# Mutating a nanobody against an EthD domain protein

An arginine on a helix of the target, an EthD domain-containing protein from Actinomycetes, offers a positive charge at a site otherwise made largely of small polar and hydrophobic side chains. The rounds below rank variants of a nanobody (VHH) modelled at this site, comparing each with the running best. All structures and binding outcomes here are computed rather than measured.

Target sequence: MPKGVLLVESRPSSPDRLDEFNKWYEEVHIPEVLALEGFVSARRLRPLDGDGPIVTIYDVDGEDLGAVASGLSSAARNGAFTWSDSMQMDPPPAMRFLEETPER

Starting nanobody: EVQLLESGGGLVQPGGSLRLSCAASGFTLSKYSMSWVRQAPGKGPEWVSAIDKYGGSTDYADSVKGRFTISRDNSKNTLYLQMNSLRAEDTAVYYCAKEKGMFPPVLDYRGQGTLVTVSS

Modelled complex:
């Protein structure tokens, strides 16, 4: 049973829009991502020392994690997501798909 | 020194076919999602097709589905677009692009493009 994560690092477009950014991310963006096949759950983390981006980790699960990743890319290209200008786009959010290492 | 070199454009009659090539240098093409984008005279860029880095899944704009096929040859570090059943509306300069962001998708253009003209 292949499992992995999508790790996303993102920032508000300015410090005074942080609450707006978090609200949109939690109430709009995450539900849209979790509606996609293979996206199981999400959690958000902020830097313990207050320096750096907000981290969102999605747990992903599927027979083919490449297909799960492709589904996300296709949804983004085809306008399935509601974007907010409260998220910094320059630089854009950084993201990585990671697979869980094999069990012993 | 990332470079993309598009080629294979030309003049073709409606219903004809062309195969576009995009030779990549300075990076490994298979490590990135790659797209074809076209720009018709007097219009903004229109995304056409993508091939992703996760197992090579392909994606197409509705206007080209069933007519165009994106592919790549990793041994030649080259991206292709096979265009069949061409229409006058397909007339544009075609560019290949490397995806540099995914949320939302952001495209990085480096080549001069290749002109496709569909005319009787």
């Amino acid at each position: 049973m292949p499992k992995g994560v999508l790790l996303v690092e993102s920032r508000p477009s300015s410090p005074d829009r942080l609450d707006e950014f978090n609200k949109w991310y939690e109430e709009v963006h995450i539900p849209e991502v979790l509606a996609l096949e293979g996206f199981v759950s999400a959690r958000r983390l902020r830097p313990l020392d207050g320096d750096g981006p907000i981290v969102t980790i999605y747990d992903v699960d599927g027979e083919d994690l490449g297909a799960v990743a492709s589904g996300l890319s296709s949804a983004a290209r085809n306008g399935a997501f509601t974007w907010s200008d409260s998220m910094q786009m320059d630089p854009p959010p950084a993201m990585r798909f990671l697979e869980e290492t094999p069990e012993r | 020194e990332v470079q993309l070199l598009e080629s294979g454009g030309g003049l073709v009659q409606p219903g004809g076919s062309l195969r576009l090539s995009c030779a990549a240098s300075g990076f490994t093409l298979s490590k990135y999602s790659m797209s074809w984008v076209r720009q018709a005279p007097g219009k903004g860029p229109e995304w056409v097709s993508a091939i992703d880095k996760y197992g090579g899944s392909t994606d197409y704009a509705d206007s080209v589905k069933g007519r165009f096929t994106i592919s790549r040859d990793n041994s030649k570090n080259t991206l292709y677009l096979q265009m069949n059943s061409l229409r006058a509306e397909d007339t544009a300069v075609y560019y290949c692009a490397k995806e540099k962001g995914m949320f939302p998708p952001v495209l990085d253009y480096r080549g001069q493009g290749t002109l496709v003209t569909v005319s009787s």

Residues are numbered sequentially along each chain, not by an antibody scheme, and every mutation is in the nanobody. In the starting model, CDR2 lies along the target's helical stretch from Ala69 to Asn78. CDR3 reaches both the target's Arg77 and a hydrophobic patch around its Trp83 and Met95.

## Round 1: Phe103Tyr

Phe103 in CDR3 rests against the target's Leu72, Ala76, Phe81, Trp83 and Met95. What does adding a hydroxyl do?

The mutation is predicted to be tolerated, and the starting design remains the running best. Tyrosine keeps the target's Leu72, Trp83 and Met95, reaches Val8 and hydrogen-bonds to His29. That bond may offset the cost of burying a polar group.

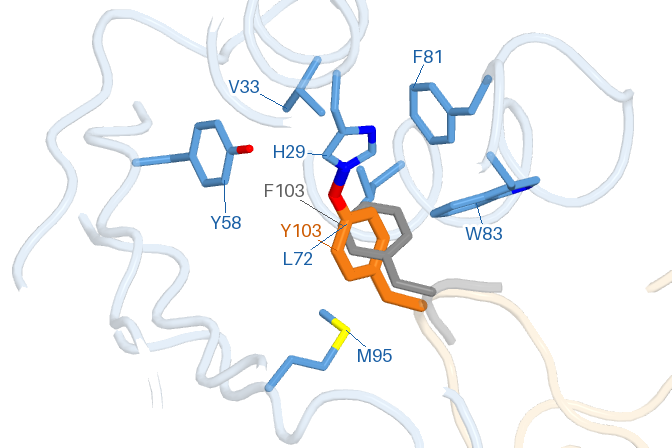
Phe103Tyr is shown with the old side chain gray, the new one orange and target residues, including His29, Leu72 and Trp83, blue. Throughout, dashed lines are the polar contacts of just the one model drawn; the text counts only contacts that most of the models share.

## Round 2: Tyr54Arg

In CDR2, Tyr54 lies against the target's Ala69 and Phe97. How does arginine compare?

Predicted binding is about the same, so the running best stands. Arginine finds no steady partner, and the nanobody's Asp52 and Ser57 lose their hydrogen bonds to target Ser70. New packing by its Trp47 and Pro105, on target Asn78 and Trp83 respectively, may compensate.

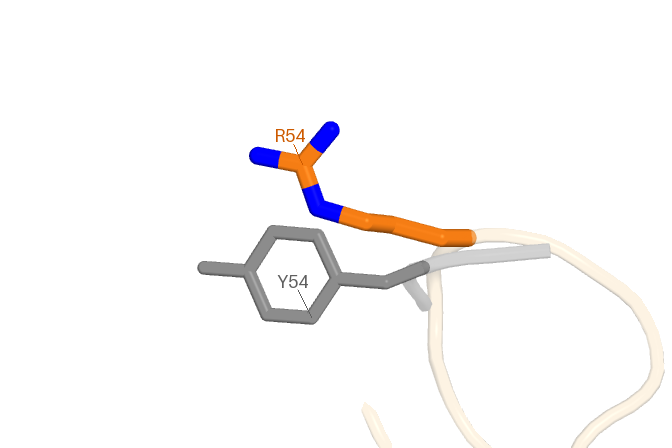
Tyr54Arg is shown with the old nanobody laid onto the new pose and no target residue near enough to draw.

## Round 3: Phe103Arg

What if Phe103, nestled among the target's Leu72, Trp83 and their neighbors, becomes arginine?

This variant is predicted to bind far more weakly and is set aside. Its placement on the target is too uncertain to describe contacts. A charged group is probably costly to strip of water in such hydrophobic surroundings.

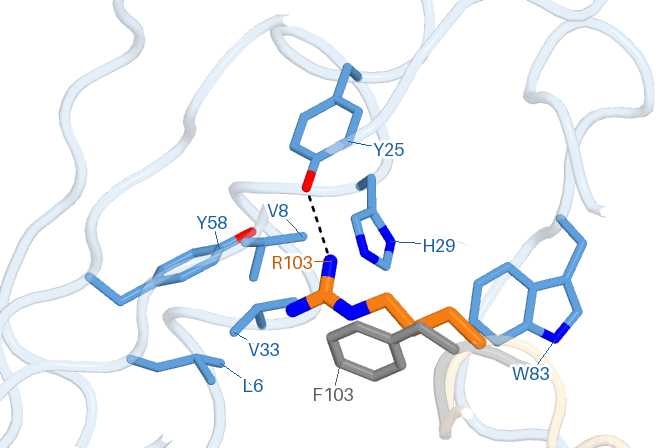
Phe103Arg is shown with target residues including Tyr25, His29 and Trp83.

## Round 4: Gly55Asp

Gly55 in CDR2 has no steady contact with the target. What follows when it gains an acidic side chain?

The mutation is predicted to be advantageous and joins the running best. Asp55 touches the target's Gly66 and hydrogen-bonds to Ser70, which seems to outweigh the nearby like charge of target Asp64. Other gains may contribute: the nanobody's Asp52 bonds to target Ser73, and its Phe103 reaches target Leu6 and Val8.

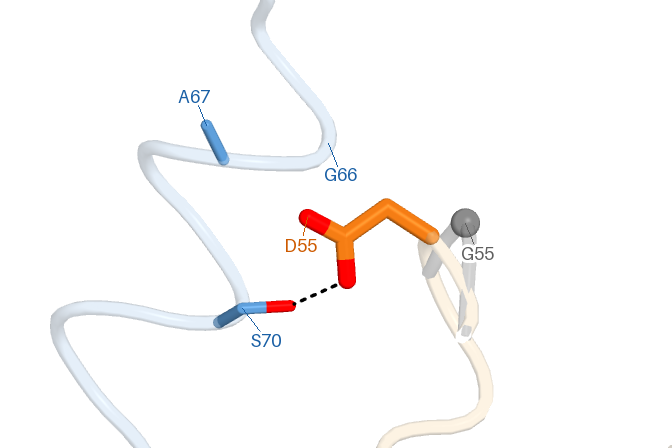
Gly55Asp appears beside the target's Gly66, Ala67 and Ser70.

## Round 5: Asp59Glu

Asp59 in CDR2 forms a salt bridge with the target's Arg77 and hydrogen bonds with its Ser74 and Asn78. Does a longer acid change anything?

Glutamate is predicted to be tolerated without gain, so aspartate stays. The salt bridge and hydrogen bonds all persist, suggesting that the carboxylate matters more than its exact reach.

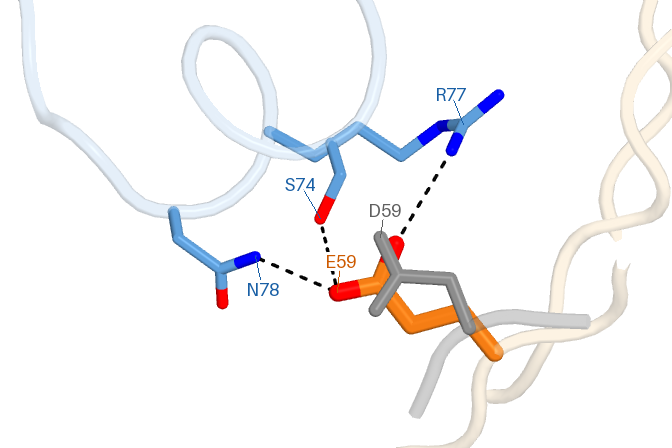
Asp59Glu is shown with the target's Ser74, Arg77 and Asn78.

## Round 6: Asp59Tyr

How does tyrosine fare in place of Asp59, facing the target's Ser74, Arg77 and Asn78?

It is predicted to be severely damaging and is not kept. The model gives no reliable arrangement for the complex. Loss of the charge, together with a bulky ring in a polar spot, is a plausible cause.

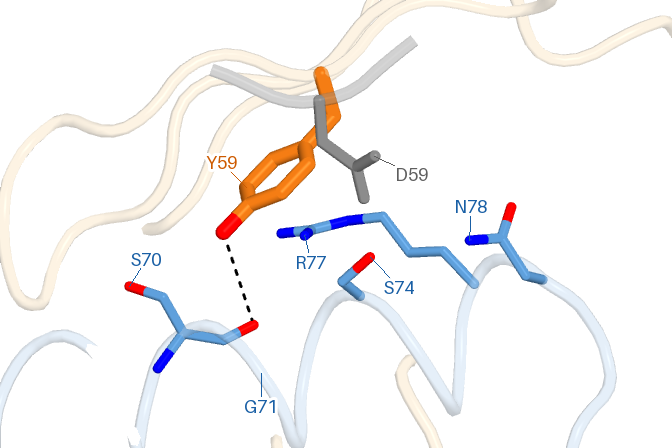
Asp59Tyr is drawn with target residues including Ser70, Ser74, Arg77 and Asn78.

## Round 7: Asp59Lys

Asp59 pairs with the target's Arg77. What happens when lysine reverses its charge?

The nanobody is predicted to bind more weakly, and the running best is unchanged. Lysine only grazes the target's Ser74 and Arg77, with neither the salt bridge nor the hydrogen bonds. Its flexibility may let it turn away from the arginine and limit the repulsion.

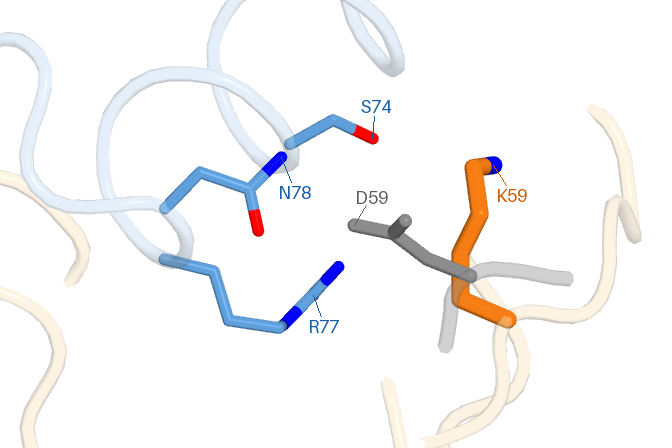
Asp59Lys appears with the target's Ser74, Arg77 and Asn78.

## Round 8: Asp59Leu

Leucine branches like aspartate but is nonpolar. What does it do where Asp59 bonds to the target's Ser74, Arg77 and Asn78?

The variant is predicted to bind much more weakly and is dropped. Only packing against target Ser74 remains at this position. Leucine probably shields polar groups from water while offering them no replacement bonds.

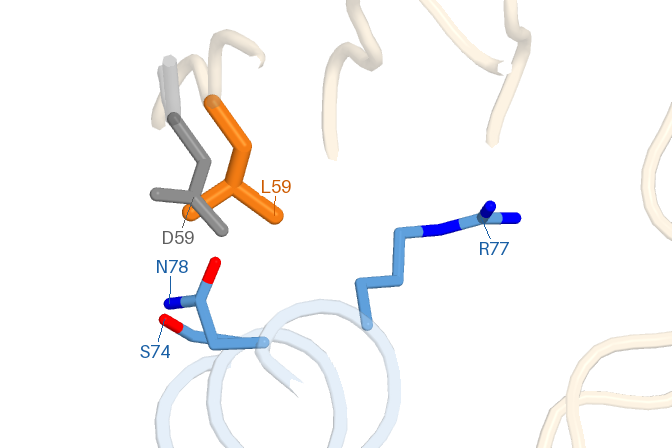
Asp59Leu is shown beside the target's Ser74, Arg77 and Asn78.

## Round 9: Asp59Ser

What if a small, polar serine replaces Asp59 opposite the target's Ser74, Arg77 and Asn78?

Serine is predicted to be damaging, though less so than leucine, and Asp59 stays. It merely brushes target Arg77. Being short and uncharged, it seems unable to rebuild the acid's bonds.

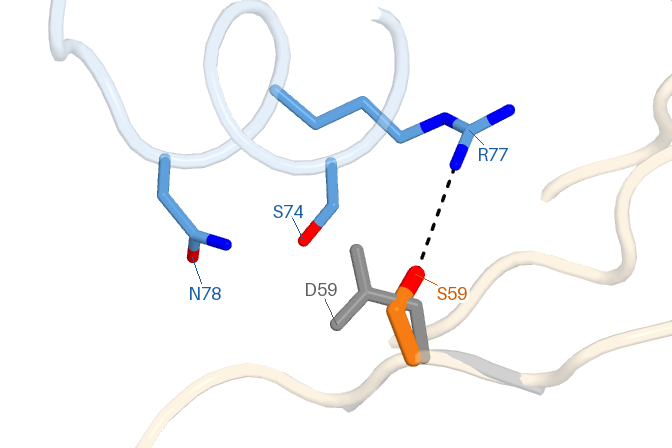
Asp59Ser is drawn with the target's Ser74, Arg77 and Asn78.

## Round 10: Ala50Gln

Ala50 in CDR2 sits against the target's Arg77. What is the effect of a longer side chain with an amide?

This design is predicted to bind more weakly, so alanine is retained. Glutamine hydrogen-bonds to Arg77, but the nanobody's Asp52 loses the salt bridge it makes with that arginine in the running best, along with its bond to target Ser73. The new bond apparently displaces more valuable ones.

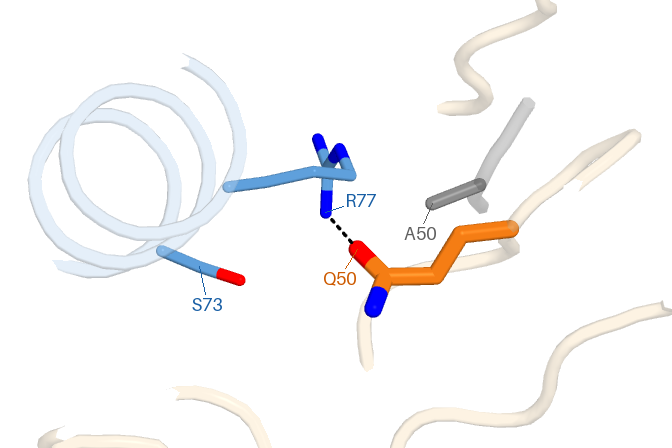
Ala50Gln appears with the target's Ser73 and Arg77.

## Round 11: Phe103Leu

In the running best, Phe103 touches the target's Leu6, Val8, His29, Leu72, Trp83 and Met95. How does a smaller hydrophobic residue compare?

The leucine variant is predicted to bind more tightly and becomes the running best. Leu103 settles against the target's Leu72, Phe81, Trp83 and Met95, although the nanobody's Asp59 loses its bond to target Asn78. Leucine may fit the patch more easily than a rigid ring, but the contacts alone do not explain the gain.

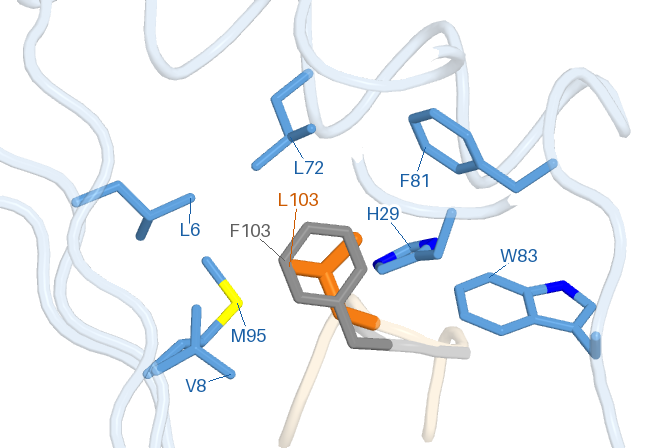
Phe103Leu is shown among target residues including Leu72, Phe81, Trp83 and Met95.

## Round 12: Met102Gln

Met102 in CDR3 now lies against the target's Ser73, Ala76 and Arg77. What does a polar residue of similar length do?

Predicted binding is essentially unchanged, and the running best keeps methionine. Glutamine rests on target Met95 instead, and the nanobody's Asp59 regains its bond to target Asn78. The position appears able to switch partners at little cost.

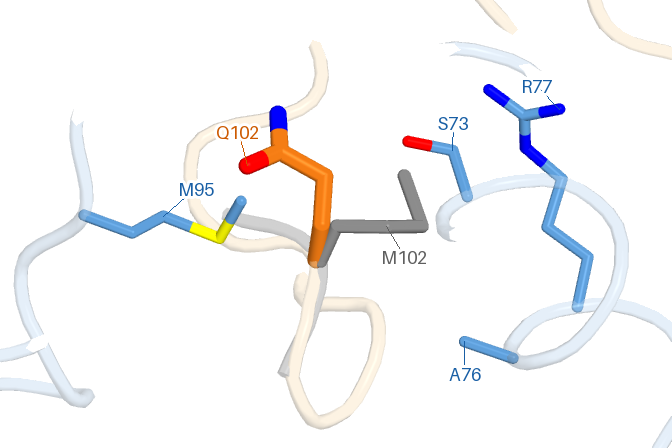
Met102Gln is drawn with the target's Ser73, Ala76, Arg77 and Met95.

## Round 13: Gly101Asp

Gly101 in CDR3 lacks a consistent partner on the target. What comes of placing aspartate here?

Predicted to be advantageous, the mutation is carried into the running best. Asp101 makes a backbone-to-backbone hydrogen bond with target Met95. Nearby, the nanobody's Met102 trades target Ser73 for Pro92, and its Leu103 leaves target Phe81 and Met95, while its Trp47 and Asp59 both engage target Asn78. Because the bond to Met95 uses the backbone, aspartate may help by restricting a loop that glycine leaves flexible.

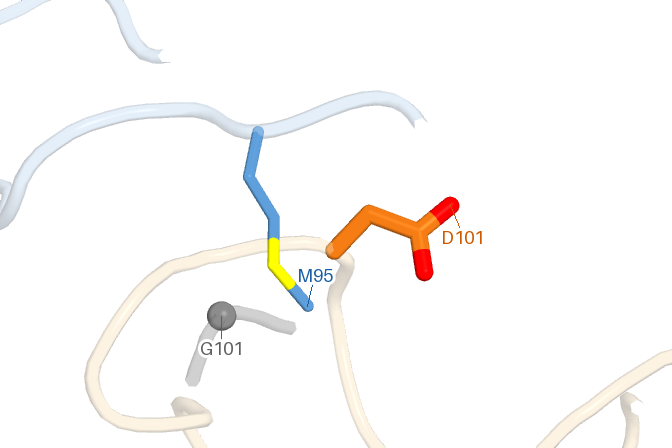
Gly101Asp appears beside the target's Met95.

## Round 14: Asp59Ser

With CDR3 altered, Asp59 bonds to the target's Ser74, Arg77 and Asn78 as it does at the start. How does serine fare in this setting?

It is again predicted to be damaging and is not adopted. Serine now hydrogen-bonds to target Arg77, but a neutral bond seems a poor substitute for the salt bridge and the bonds to Ser74 and Asn78.

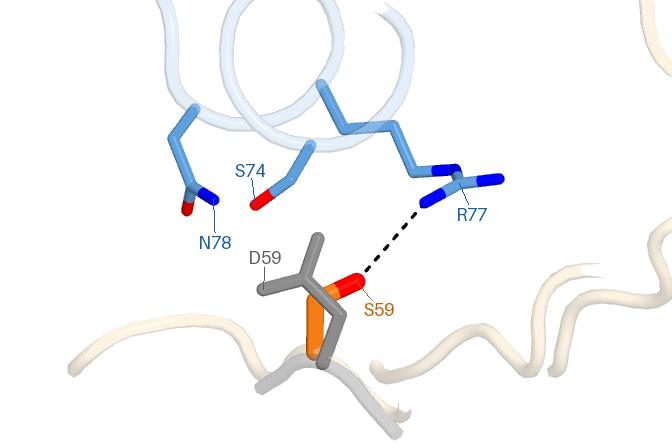
Asp59Ser is shown with the target's Ser74, Arg77 and Asn78.

## Round 15: Asp59Ala

What if Asp59, with those same target partners, is trimmed to alanine?

The resulting nanobody is predicted to bind more weakly, leaving the running best in place. Alanine touches target Arg77, but the nanobody's Ala50 loses its packing there and its Asp52 loses its salt bridge. Asp59 may therefore help hold the arginine in position for its other partners.

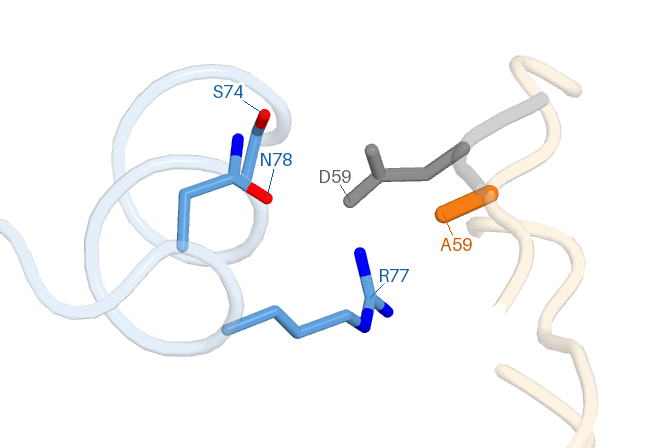
Asp59Ala is drawn beside the target's Ser74, Arg77 and Asn78.

## Round 16: Pro105Asn

Pro105 in CDR3 makes only glancing contact with the target's Ala76 and Arg77 in the running best. What does asparagine do here?

The mutation is predicted to be highly damaging, and proline stays. Asparagine has no steady target contact. The nanobody's Asp101 also loses its backbone bond to target Met95, and its Met102 leaves target Pro92. Proline restricts the backbone, so its likely role is to shape the loop for its neighbors.

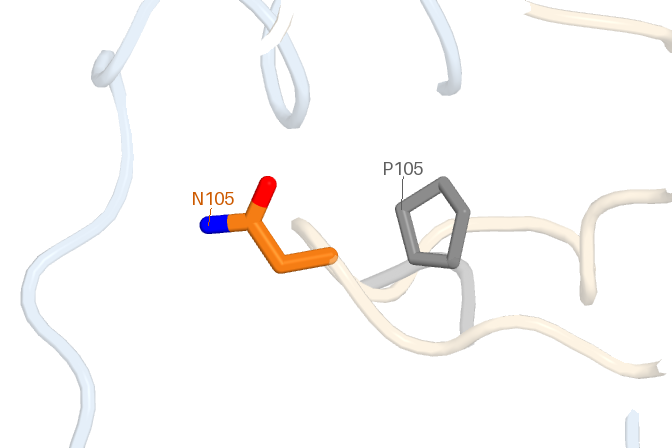
Pro105Asn is shown with the old nanobody laid onto the new pose and no target residue near enough to draw.

## Round 17: Ser33Gly

Ser33 in CDR1 just brushes the target's Arg77. What happens when its side chain is removed?

The glycine variant is predicted to bind more weakly and is set aside. Position 33 has no steady contact, and the nanobody's framework residue Trp47 loses its packing on target Asn78. Added loop flexibility may be responsible, though these small contact changes leave the cause unclear.

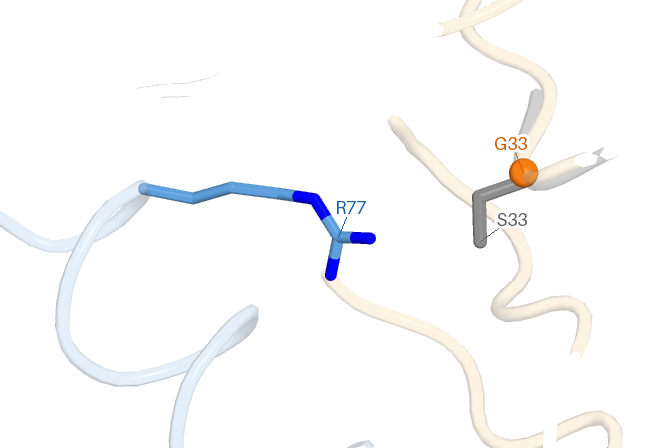
Ser33Gly appears with the target's Arg77.

## Round 18: Asp52Lys

Asp52 in CDR2 touches the target's Ser70 and forms a salt bridge with its Arg77. How does lysine compare?

The charge reversal is predicted to be damaging, so aspartate remains. Lysine still touches target Ser70 and hydrogen-bonds to Ser74, but the salt bridge is gone and the nanobody's Ala50 no longer rests on Arg77. As at position 59, the arginine seems to prefer an acidic neighbor.

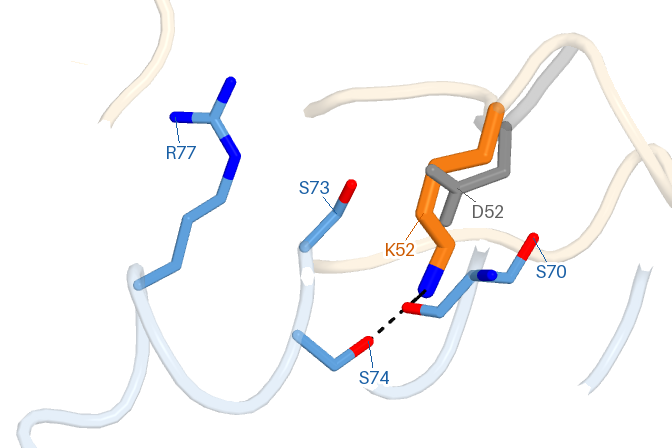
Asp52Lys is shown with the target's Ser70, Ser73, Ser74 and Arg77.

## Gly55Asp, Gly101Asp and Phe103Leu together

The best design overall is the running best from round 13. It carries Gly55Asp, Gly101Asp and Phe103Leu and is predicted to bind far more tightly than the start, with a confidently modelled interface.

Final nanobody: EVQLLESGGGLVQPGGSLRLSCAASGFTLSKYSMSWVRQAPGKGPEWVSAIDKYDGSTDYADSVKGRFTISRDNSKNTLYLQMNSLRAEDTAVYYCAKEKDMLPPVLDYRGQGTLVTVSS

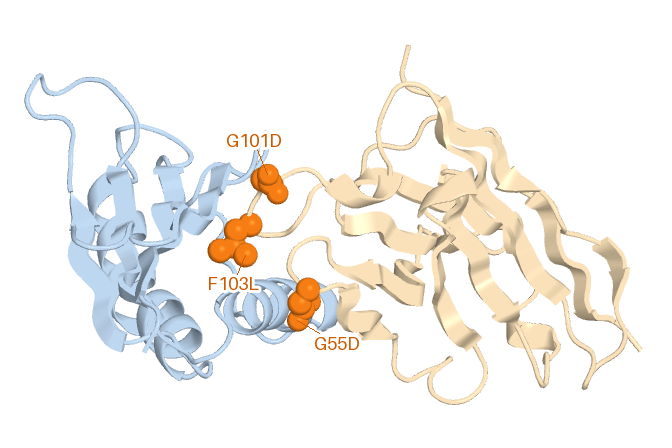
The whole final complex is shown with the target pale blue, the nanobody pale orange and the side chains that differ from the start as orange spheres.

## What this target wants from a binder

The predictions favor acidic side chains around the target's Arg77, supplied by the nanobody's Asp52, Asp59 and Glu99, with Trp47 and a small Ala50 packed alongside. Either acid serves at position 59. Further along the helix, they favor aspartate over glycine at nanobody position 55, within bonding reach of target Ser70.

At the target's Leu72 and Trp83, the predictions favor a hydrophobic residue at nanobody position 103, with leucine ahead of phenylalanine and tyrosine. In the same loop they favor Asp101 and Pro105, probably for a shape that lets the backbone bond to the target's Pro93 and Met95. Nanobody positions 54 and 102 look more permissive, though each is tested with only one substitute.

The changes to avoid in the nanobody, by these predictions, are positive charge at 52, 59 or 103, loss of the acid at 59 (especially to leucine or tyrosine), glutamine at 50, glycine at 33 and asparagine in place of Pro105.